Mutating an antibody Fv against a four helix bundle protein

The target is a four helix bundle protein from Bacillales: MKDFKTLTLYQKAIALEDEIDEIVKNFSQDEKYRLVDQLIRCVTSIGANIAESNGGQYAGRERYHLGIAFGSANETRYWIERAYRKGYIDKQTFERLDEKAQELRRIMVGMFKRLDQSV

The starting Fv, numbered sequentially along each chain, is: VH: EVQLVQSGAEVKKPGSSVKVSCKASGGFFFNFIISWVRQAPGQGLEWMGVILILLDETNYAQKFQGRVTITADESTSTAYMELSSLRSEDTAVYYCARHDMRDKLPTYWGQGTLVTVSS VL: NFMLTQPHSVSESPGKTVTISCTRSSGDIREDFFQWYQQRPGSAPTTVIYEDSNRPSGVPDRFSGSIDSSSNSASLTISGLKTEDEADYYCQSLDFTKIRVVFGGGTKLTVL

Co-folded model of the target and the binder:
């Protein structure tokens, strides 16, 4: 059994989550509940579902949780862009966060291919 | 607030094609798995195919392979199912059904589209 | 490839409990998640159970779902039967490994 904490994918997901936790402290009160809640929910879902996908003995359930993690990474990209368009983060921060989320997506695509090839 | 609204009933001649739309609202469209399911009069539910929007992947039931095409338009949050070379036995109610990959949400069903194939 | 087998019909009296089975023909039932749909005549299906045992908002807690690995089956249990529960019930698995959906043949529930 592999410990999901040693996965590069998991470590990068947690690093993104930690960075977003710091950034949202500076968001305005008017948008704070809606945007912050959505962003935190989707970014925390990435790591949680990577952990769920790594521990099972059933390939179908592993792929299901990886699918949720992948969808959560895509939604994180949406909310990062919303934060940029609202002026809560600058363009440089947006591009950096968006690239981190895209990197997670690329890793997960590779994992989907491996799961689809496994018998 | 989650809704799937399908296009209206159609009457078609044998040999023609039909394209049914399914507009999704609520949730994050990229996270959706959209299945197309039909039900002939007095019969059970018959799966036709699926699109995983996030992965840009489709899969069709063997019975419909070569006759069915499922697509999605992300800009309008609309999925489509096109069935070609229609026969009288294709007379059925056609449903779209939606799963959300991000959250543990129930399947939501469209209202159904009656397609009648007659000469 | 596998099939999901349901009884063709079940019946029970109001106030009683009914269980509808859904047996997977091959492979382990725990590989996929199961949904249960209710369909009344002339209406679209609605979800009463998703992900094996979860109830959507608005579905009464007298509806429950379970998995039995020893019989390789999923079950929908309806307690405190009411006449409005009379409907067709379908189980469905979503096979993420092969991107495939499998439906059971449906069970007609009659409330006598």
């Amino acid at each position: 059994m592999k410990d999901f904490k040693t996965l590069t994918l998991y470590q990068k997901a947690i690093a993104l989550e930690d960075e977003i936790d710091e950034i949202v402290k500076n968001f305005s009160q008017d948008e704070k509940y809606r945007l912050v809640d959505q962003l935190i929910r989707c970014v925390t879902s990435i790591g949680a579902n990577i952990a769920e996908s790594n521990g099972g003995q059933y390939a179908g359930r592993e792929r299901y949780h990886l699918g949720i993690a992948f969808g959560s990474a895509n939604e994180t990209r949406y909310w990062i862009e919303r934060a940029y368009r609202k002026g809560y983060i600058d363009k440089q921060t947006f591009e950096r966060l968006d690239e981190k989320a895209q990197e997670l997506r690329r890793i997960m695509v590779g994992m989907f291919k491996r799961l689809d090839q496994s018998v | 607030e989650v809704q799937l609204v399908q296009s209206g009933a159609e009457v078609k001649k044998p040999g023609s094609s039909v394209k049914v739309s399914c507009k999704a609202s609520g949730g994050f469209f990229f996270n959706f798995i959209i299945s197309w399911v039909r039900q002939a009069p007095g019969q059970g539910l018959e799966w036709m195919g699926v699109i995983l929007i996030l992965l840009d992947e489709t899969n069709y039931a063997q019975k419909f392979q070569g006759r069915v095409t499922i697509t999605a338009d992300e800009s309008t949050s609309t999925a489509y199912m096109e069935l070609s070379s229609l026969r009288s036995e294709d007379t059925a109610v056609y449903y779209c059904a939606r799963h959300d990959m991000r959250d543990k949400l129930p399947t939501y069903w469209g209202q159904g589209t009656l397609v009648t194939v007659s000469s | 490839n596998f099939m999901l087998t349901q009884p063709h019909s079940v019946s029970e009296s109001p106030g009683k409990t009914v269980t509808i089975s859904c047996t997977r023909s091959s492979g382990d039932i725990r590989e996929d998640f199961f949904q249960w749909y209710q369909q009344r005549p002339g209406s679209a299906p609605t979800t009463v159970i998703y992900e094996d045992s979860n109830r959507p908002s608005g579905v009464p807690d007298r509806f429950s779902g379970s998995i039995d690995s020893s019989s390789n089956s999923a079950s929908l249990t309806i307690s405190g039967l009411k006449t409005e529960d009379e409907a067709d019930y379908y189980c469905q698995s979503l096979d993420f490994t092969k991107i495939r959906v499998v439906f059971g043949g449906g069970t007609k529930l009659t409330v006598l």

All structures and effects on binding here are computed estimates, not measurements.

Trial 1 makes heavy-chain E57W and light-chain I99Q. Glu57 forms a salt bridge with target Arg63 and lies near target Asp116; Ile99 grazes Arg63. Is predicted binding tightened or loosened?

Result: Loosened, by the look of it, so the starting design remains the parent sequence. Neither new residue can be placed reliably, but losing the salt bridge may contribute.

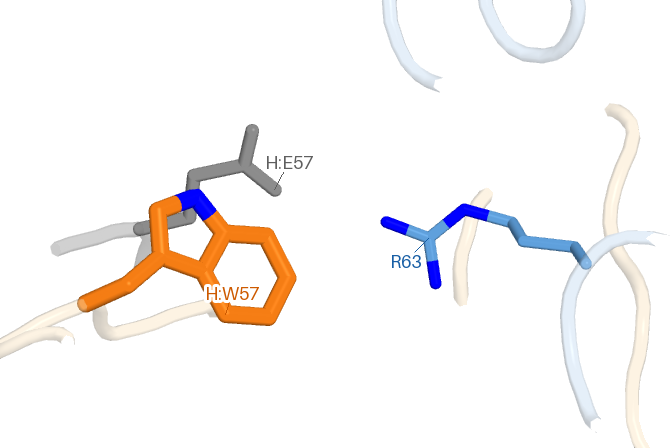
Heavy-chain E57W beside target Arg63, with the old side chain gray, the new one orange and target residues blue. Each close-up shows one of several predicted models, with close polar atoms joined by dashes; a bond that most other predictions lack is treated as absent in the text.

Trial 2 makes heavy-chain M101L and light-chain T97I. Met101, in CDR-H3, rests against target Gly67; Thr97, in CDR-L3, hydrogen-bonds to the target's Gly60 backbone. What do these mutations do to predicted affinity?

Result: They raise it, and both enter the parent sequence. The pose shifts: Leu101 covers target Gly67 and Gly71, Ile97 meets target Arg63 and Phe112, and light-chain Asp95 gains a salt bridge with Arg63. Added nonpolar contact from either mutation could explain the gain.

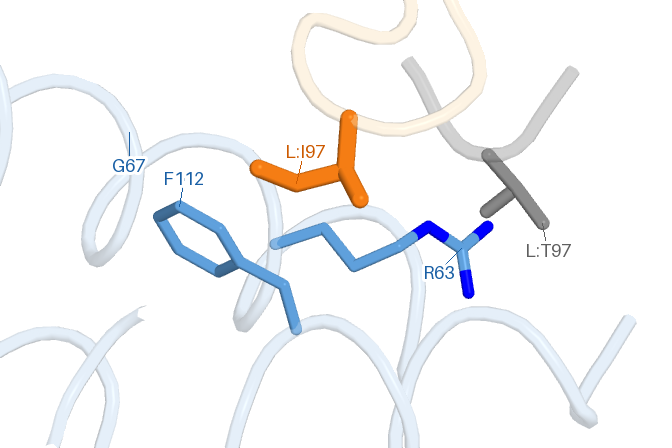
Light-chain T97I near target Arg63, Gly67 and Phe112, with the old binder overlaid on the new pose.

Trial 3 makes heavy-chain L55I and R102H and light-chain F33W. Leu55 contacts target Phe70, Arg102 pairs with target Glu75 while pressing against target Arg41, and Phe33 contacts target Arg61 and Tyr64. Do the mutations reduce the binder's predicted hold?

Result: Yes, greatly, and they are dropped. The modelled pose is too uncertain to show why.

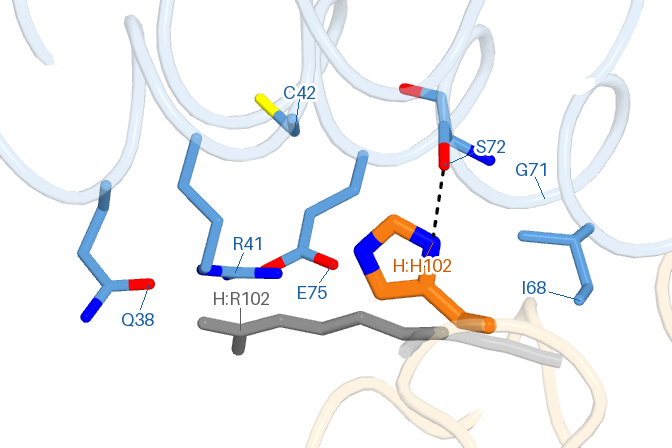
Heavy-chain R102H among target Arg41, Ile68 and Glu75.

Trial 4 makes light-chain R30H, D52N and F96L. Arg30 touches target Tyr58 and has a backbone hydrogen bond with target Arg61, Asp52 forms a salt bridge with that arginine, and Phe96 lies against target Tyr64 and Ile68. How would modelled engagement change?

Result: It weakens sharply, and the parent sequence stands. No dependable pose emerges; losing the charge pair or the aromatic surface are plausible causes.

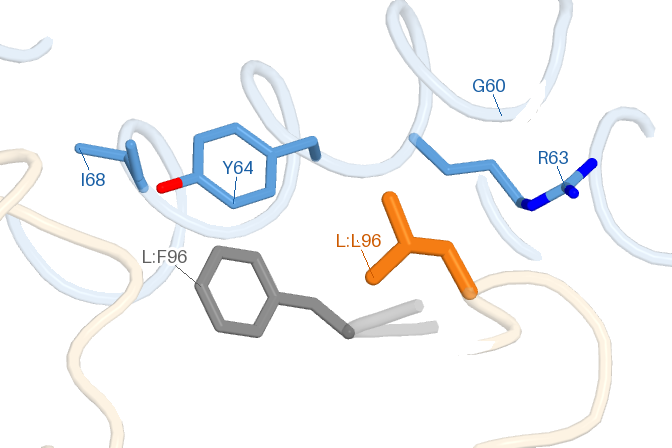
Light-chain F96L overlaid on the earlier pose, near target Arg63, Tyr64 and Ile68.

Trial 5 makes heavy-chain N31D and light-chain E51R. Asn31 sits against target Gly71, hydrogen-bonding to its backbone; Glu51 touches and hydrogen-bonds to target Tyr64. Is binding expected to tighten or loosen?

Result: It loosens considerably in the prediction, and neither mutation is kept. The new contacts are uncertain, but aspartate lacks asparagine's hydrogen-bond donor and arginine reverses a charge, so both bonds may suffer.

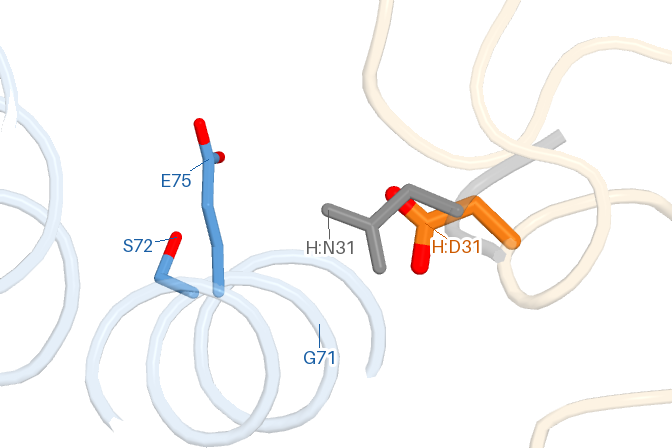
Heavy-chain N31D beside target Gly71, Ser72 and Glu75.

Trial 6 makes heavy-chain L101T and light-chain D28E and D32E. Leu101 covers target Gly67 and Gly71, Asp28 contacts target Tyr58, and Asp32 has a backbone hydrogen bond with target Arg61. What happens to predicted affinity?

Result: It falls steeply, and the parent sequence stays. The pose is unreliable. Threonine may cover the glycines poorly, or the longer acids may fit CDR-L1 badly.

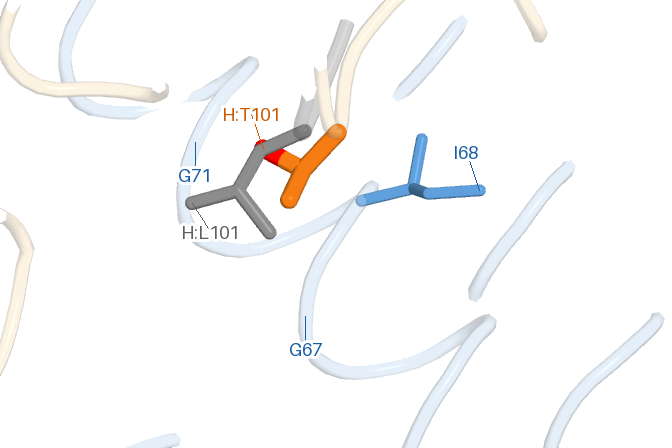
Heavy-chain L101T near target Gly67, Ile68 and Gly71.

Trial 7 makes heavy-chain N31S and light-chain D28Y, replacing residues that contact target Gly71 and Tyr58, respectively. Does this reduce the modelled hold on the target?

Result: Yes, severely, and both are discarded. Neither residue has a trustworthy placement. Serine may be too short for the hydrogen bond, or tyrosine too bulky for its site.

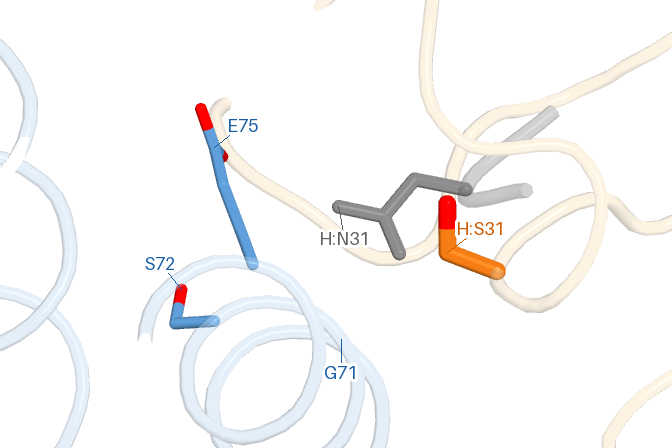
Heavy-chain N31S beside target Gly71, Ser72 and Glu75.

Trial 8 makes light-chain D28W alone, where Asp28 leans on target Tyr58. How would this change predicted engagement?

Result: It weakens greatly, so Asp28 stays. Trp28 finds no lasting target contact, light-chain Asp32 loses its bond to target Arg61, and light-chain Arg30 comes close to that like charge. The large ring probably disturbs how CDR-L1 sits.

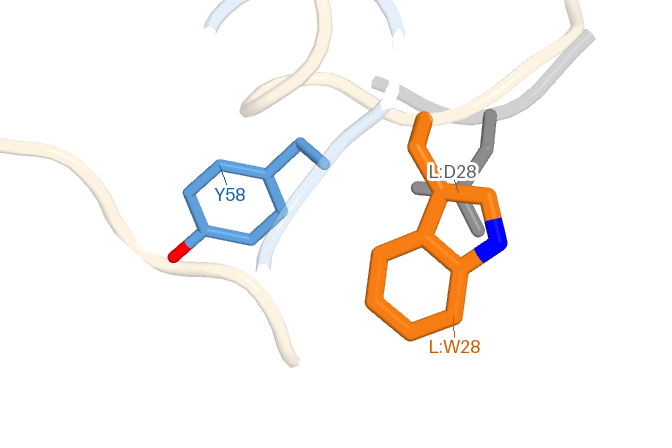
Light-chain D28W with target Tyr58.

Trial 9 makes heavy-chain L52Y in CDR-H2, where Leu52 has no consistent target contact. Is predicted binding tightened or loosened?

Result: Loosened, it seems, so Leu52 stays. Tyr52 only brushes target Gly67, while light-chain Phe96 leaves target Ile68 and light-chain Lys98 loses a salt bridge with target Asp116. The extra bulk apparently costs contacts elsewhere.

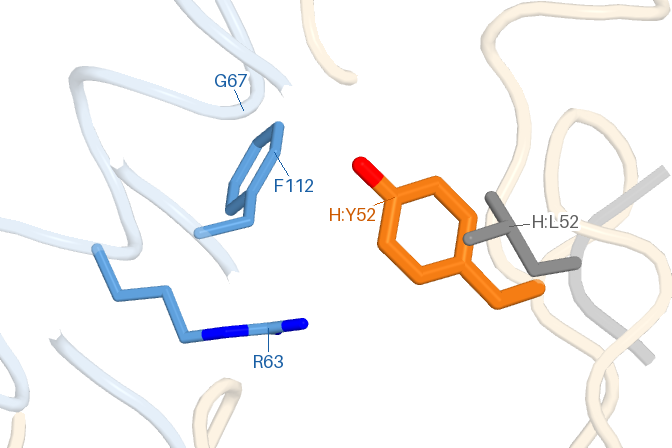
Heavy-chain L52Y near target Arg63, Gly67 and Phe112.

Trial 10 makes heavy-chain D103Y and light-chain D52Y and I97Y. Asp103 grazes target Ile68, Asp52 pairs with target Arg61, and Ile97 contacts target Arg63 and Phe112. What do the tyrosines do to computed affinity?

Result: They lower it sharply, and none is kept. Without a credible pose, crowding and the lost salt bridge are only possible explanations.

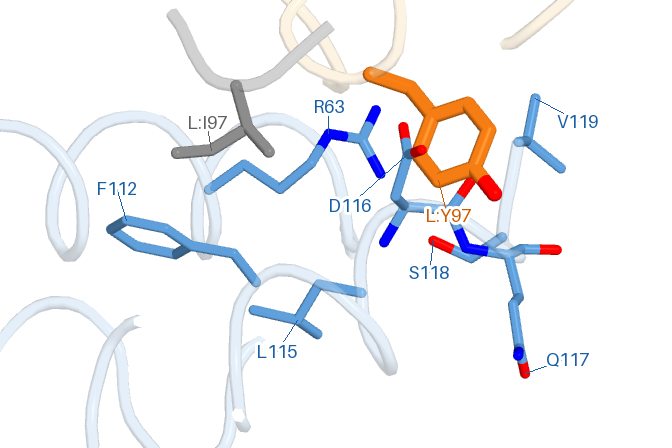
Light-chain I97Y overlaid on the earlier pose, near target Arg63, Phe112 and Val119.

Trial 11 makes heavy-chain R102S and light-chain D32Q and F33Y. Arg102 contacts target Arg41 and Glu75, Asp32 has its backbone bond with target Arg61, and Phe33 lies against target Arg61 and Tyr64. Is the predicted hold reduced?

Result: No, it becomes firmer, and all three join the parent sequence. Tyr33 keeps the ring's contacts and adds a hydrogen bond to target His65. Ser102 skims target Arg41, Ile68 and Glu75, and Gln32 skims target Gly60 and Arg61. The new bond and relief of repulsion from Arg41 may outweigh the salt bridges lost to target Glu75 and Arg63.

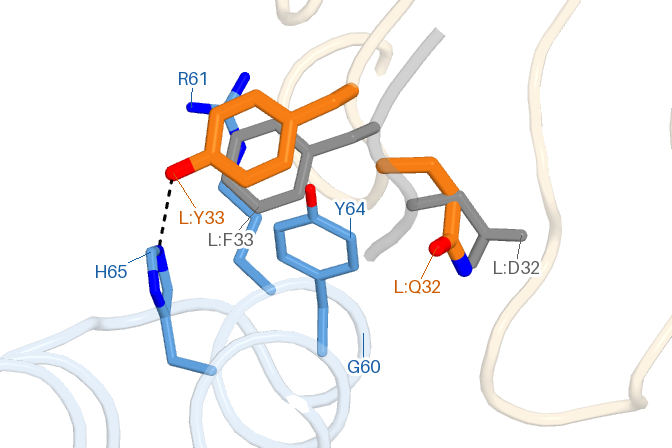
Light-chain F33Y and D32Q with target Gly60, Arg61, Tyr64 and His65.

Trial 12 makes heavy-chain F28M and S102Y and light-chain I97E. Phe28 lies against target Asn74, Glu75 and Tyr78, Ser102 skims target Arg41, Ile68 and Glu75, and Ile97 now contacts target Ala59, Gly60 and Val119. How would modelled engagement change?

Result: It weakens greatly, and the parent sequence stands. The pose is unresolved; a lost ring, new bulk or a charge against nonpolar residues could each be responsible.

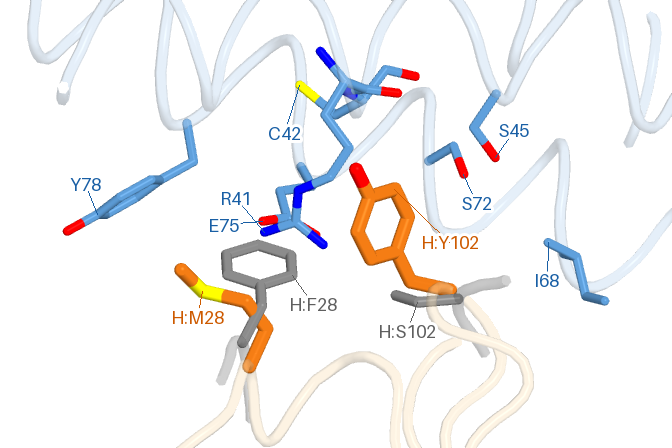
Heavy-chain S102Y and F28M near target Arg41, Ile68, Glu75 and Tyr78.

Trial 13 makes heavy-chain S102D alone, replacing the serine that lightly touches target Arg41, Ile68 and Glu75. Is predicted binding tightened or loosened?

Result: Tightened, by the look of it, and Asp102 enters the parent sequence. It forms a salt bridge with target Arg41. A short acid likely turns the original arginine's repulsion into attraction, despite nearby target Glu75.

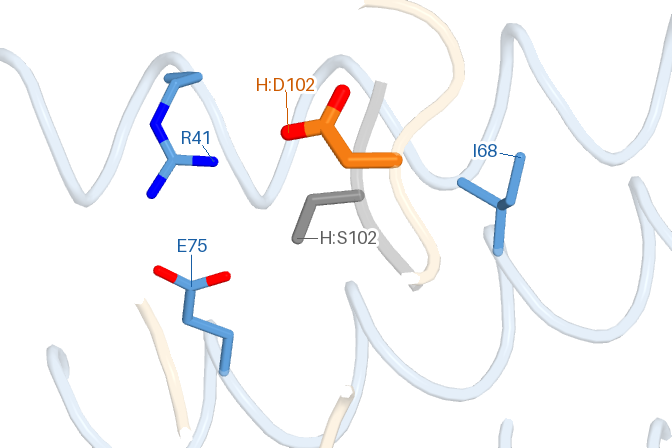
Heavy-chain S102D with target Arg41, Ile68 and Glu75.

Trial 14 makes light-chain Y33N. Tyr33 spans target Arg61, Tyr64 and His65, hydrogen-bonding to the histidine. What does this do to predicted affinity?

Result: It lowers it greatly, so Tyr33 stays. Asn33 cannot be located with confidence, but a small polar group presumably cannot replace the ring's broad surface.

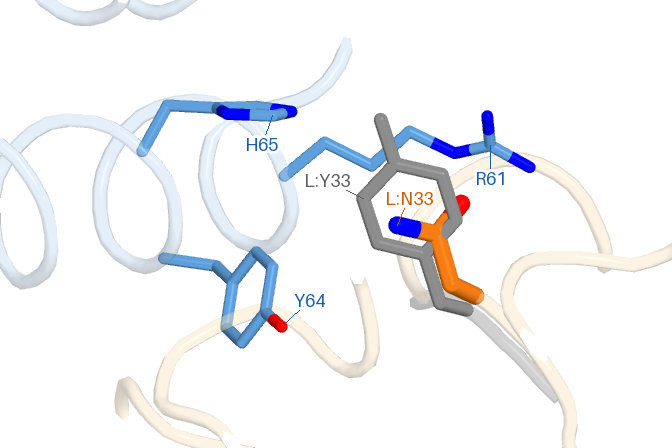
Light-chain Y33N overlaid on the earlier pose, with target Arg61, Tyr64 and His65.

Trial 15 makes heavy-chain L52Y and light-chain Q32D and Y33F. Leu52 has no regular target partner, Gln32 skims target Gly60 and Arg61, and Tyr33 hydrogen-bonds to target His65. Do these reduce the expected hold?

Result: Yes, and the parent sequence stays. In a shifted pose, Tyr52 brushes target Gly67 and Phe70, Asp32 regains its backbone bond with target Arg61, and Phe33 touches His65 without a hydrogen bond. The missing hydroxyl may matter, though L52Y is also unfavorable alone.

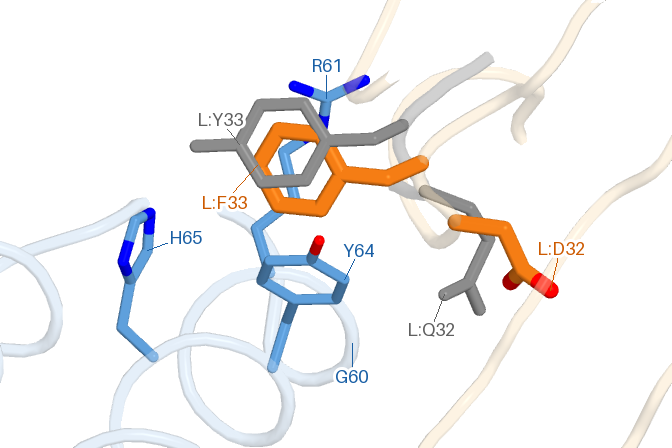
Light-chain Y33F and Q32D with target Gly60, Arg61, Tyr64 and His65.

Trial 16 makes heavy-chain H99Y and light-chain Y33F. His99, in CDR-H3, hydrogen-bonds to target Tyr64, and Tyr33 to target His65. How would predicted engagement change?

Result: It weakens sharply, and neither is kept. Tyr99 makes no persistent target contact, while Phe33 keeps target Arg61 and Tyr64 but loses His65. Removing both hydrogen bonds is a likely cause.

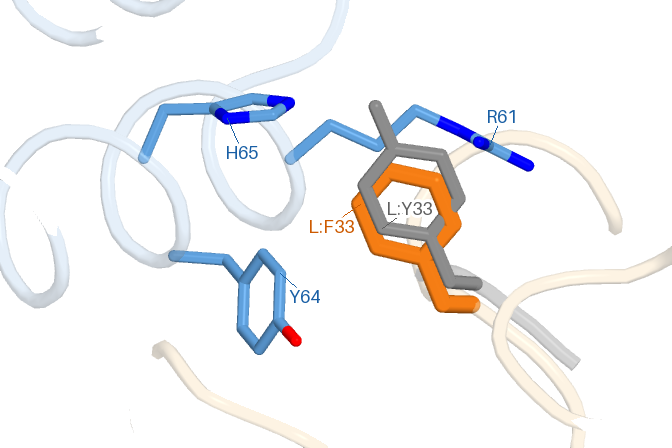
Light-chain Y33F with target Arg61, Tyr64 and His65.

Trial 17 combines heavy-chain L52Y and H99Y with light-chain Y33F. Leu52 lacks a stable target contact, while His99 and Tyr33 bond to target Tyr64 and His65. Is modelled binding tightened or loosened?

Result: Much loosened, it appears, and the parent sequence stands. Tyr52 only grazes target Arg63 and Gly67, which seemingly cannot offset losing both hydrogen bonds again.

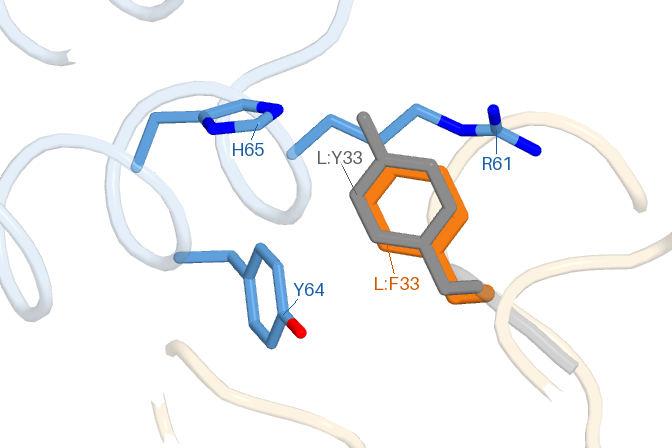
Light-chain Y33F beside target Arg61, Tyr64 and His65.

The best design comes from trial 13 and is predicted to bind far better than the start, with moderate confidence in its interface. It carries heavy-chain M101L and R102D and light-chain D32Q, F33Y and T97I: VH: EVQLVQSGAEVKKPGSSVKVSCKASGGFFFNFIISWVRQAPGQGLEWMGVILILLDETNYAQKFQGRVTITADESTSTAYMELSSLRSEDTAVYYCARHDLDDKLPTYWGQGTLVTVSS VL: NFMLTQPHSVSESPGKTVTISCTRSSGDIREQYFQWYQQRPGSAPTTVIYEDSNRPSGVPDRFSGSIDSSSNSASLTISGLKTEDEADYYCQSLDFIKIRVVFGGGTKLTVL

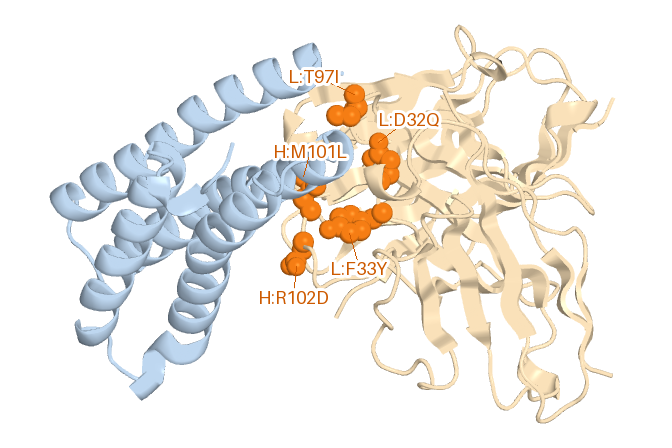
The final complex, with the target pale blue, the binder pale orange and side chains that differ from the start as orange spheres.

The predictions favor short acids facing two target arginines: heavy-chain Asp102 at Arg41 and light-chain Asp52 at Arg61. Around target Tyr64 and His65, they favor rings and hydrogen-bond partners, supplied by light-chain Tyr33, Phe96 and Glu51 and heavy-chain His99. Light-chain Asp28, Arg30 and Glu31 fit the target stretch from Tyr58 to Arg61, partly through backbone hydrogen bonds. Among these residues, single mutations support Asp102, Tyr33 and Asp28; the rest are inferred from contacts or combined mutations.

Nonpolar side chains complete the modelled interface: heavy-chain Leu101 over target Gly67 and Ile68, heavy-chain Leu54 and Leu55 at target Phe70, heavy-chain Phe28 at target Tyr78, and light-chain Ile97 at target Ala59 and Val119. Heavy-chain Asn31 adds an amide for the target's Gly71 backbone. The predictions discourage positive charge beside target Arg41, bulky rings at light-chain 28 or heavy-chain 52, a small residue at light-chain 33, and giving up the hydrogen bonds to target Tyr64 and His65.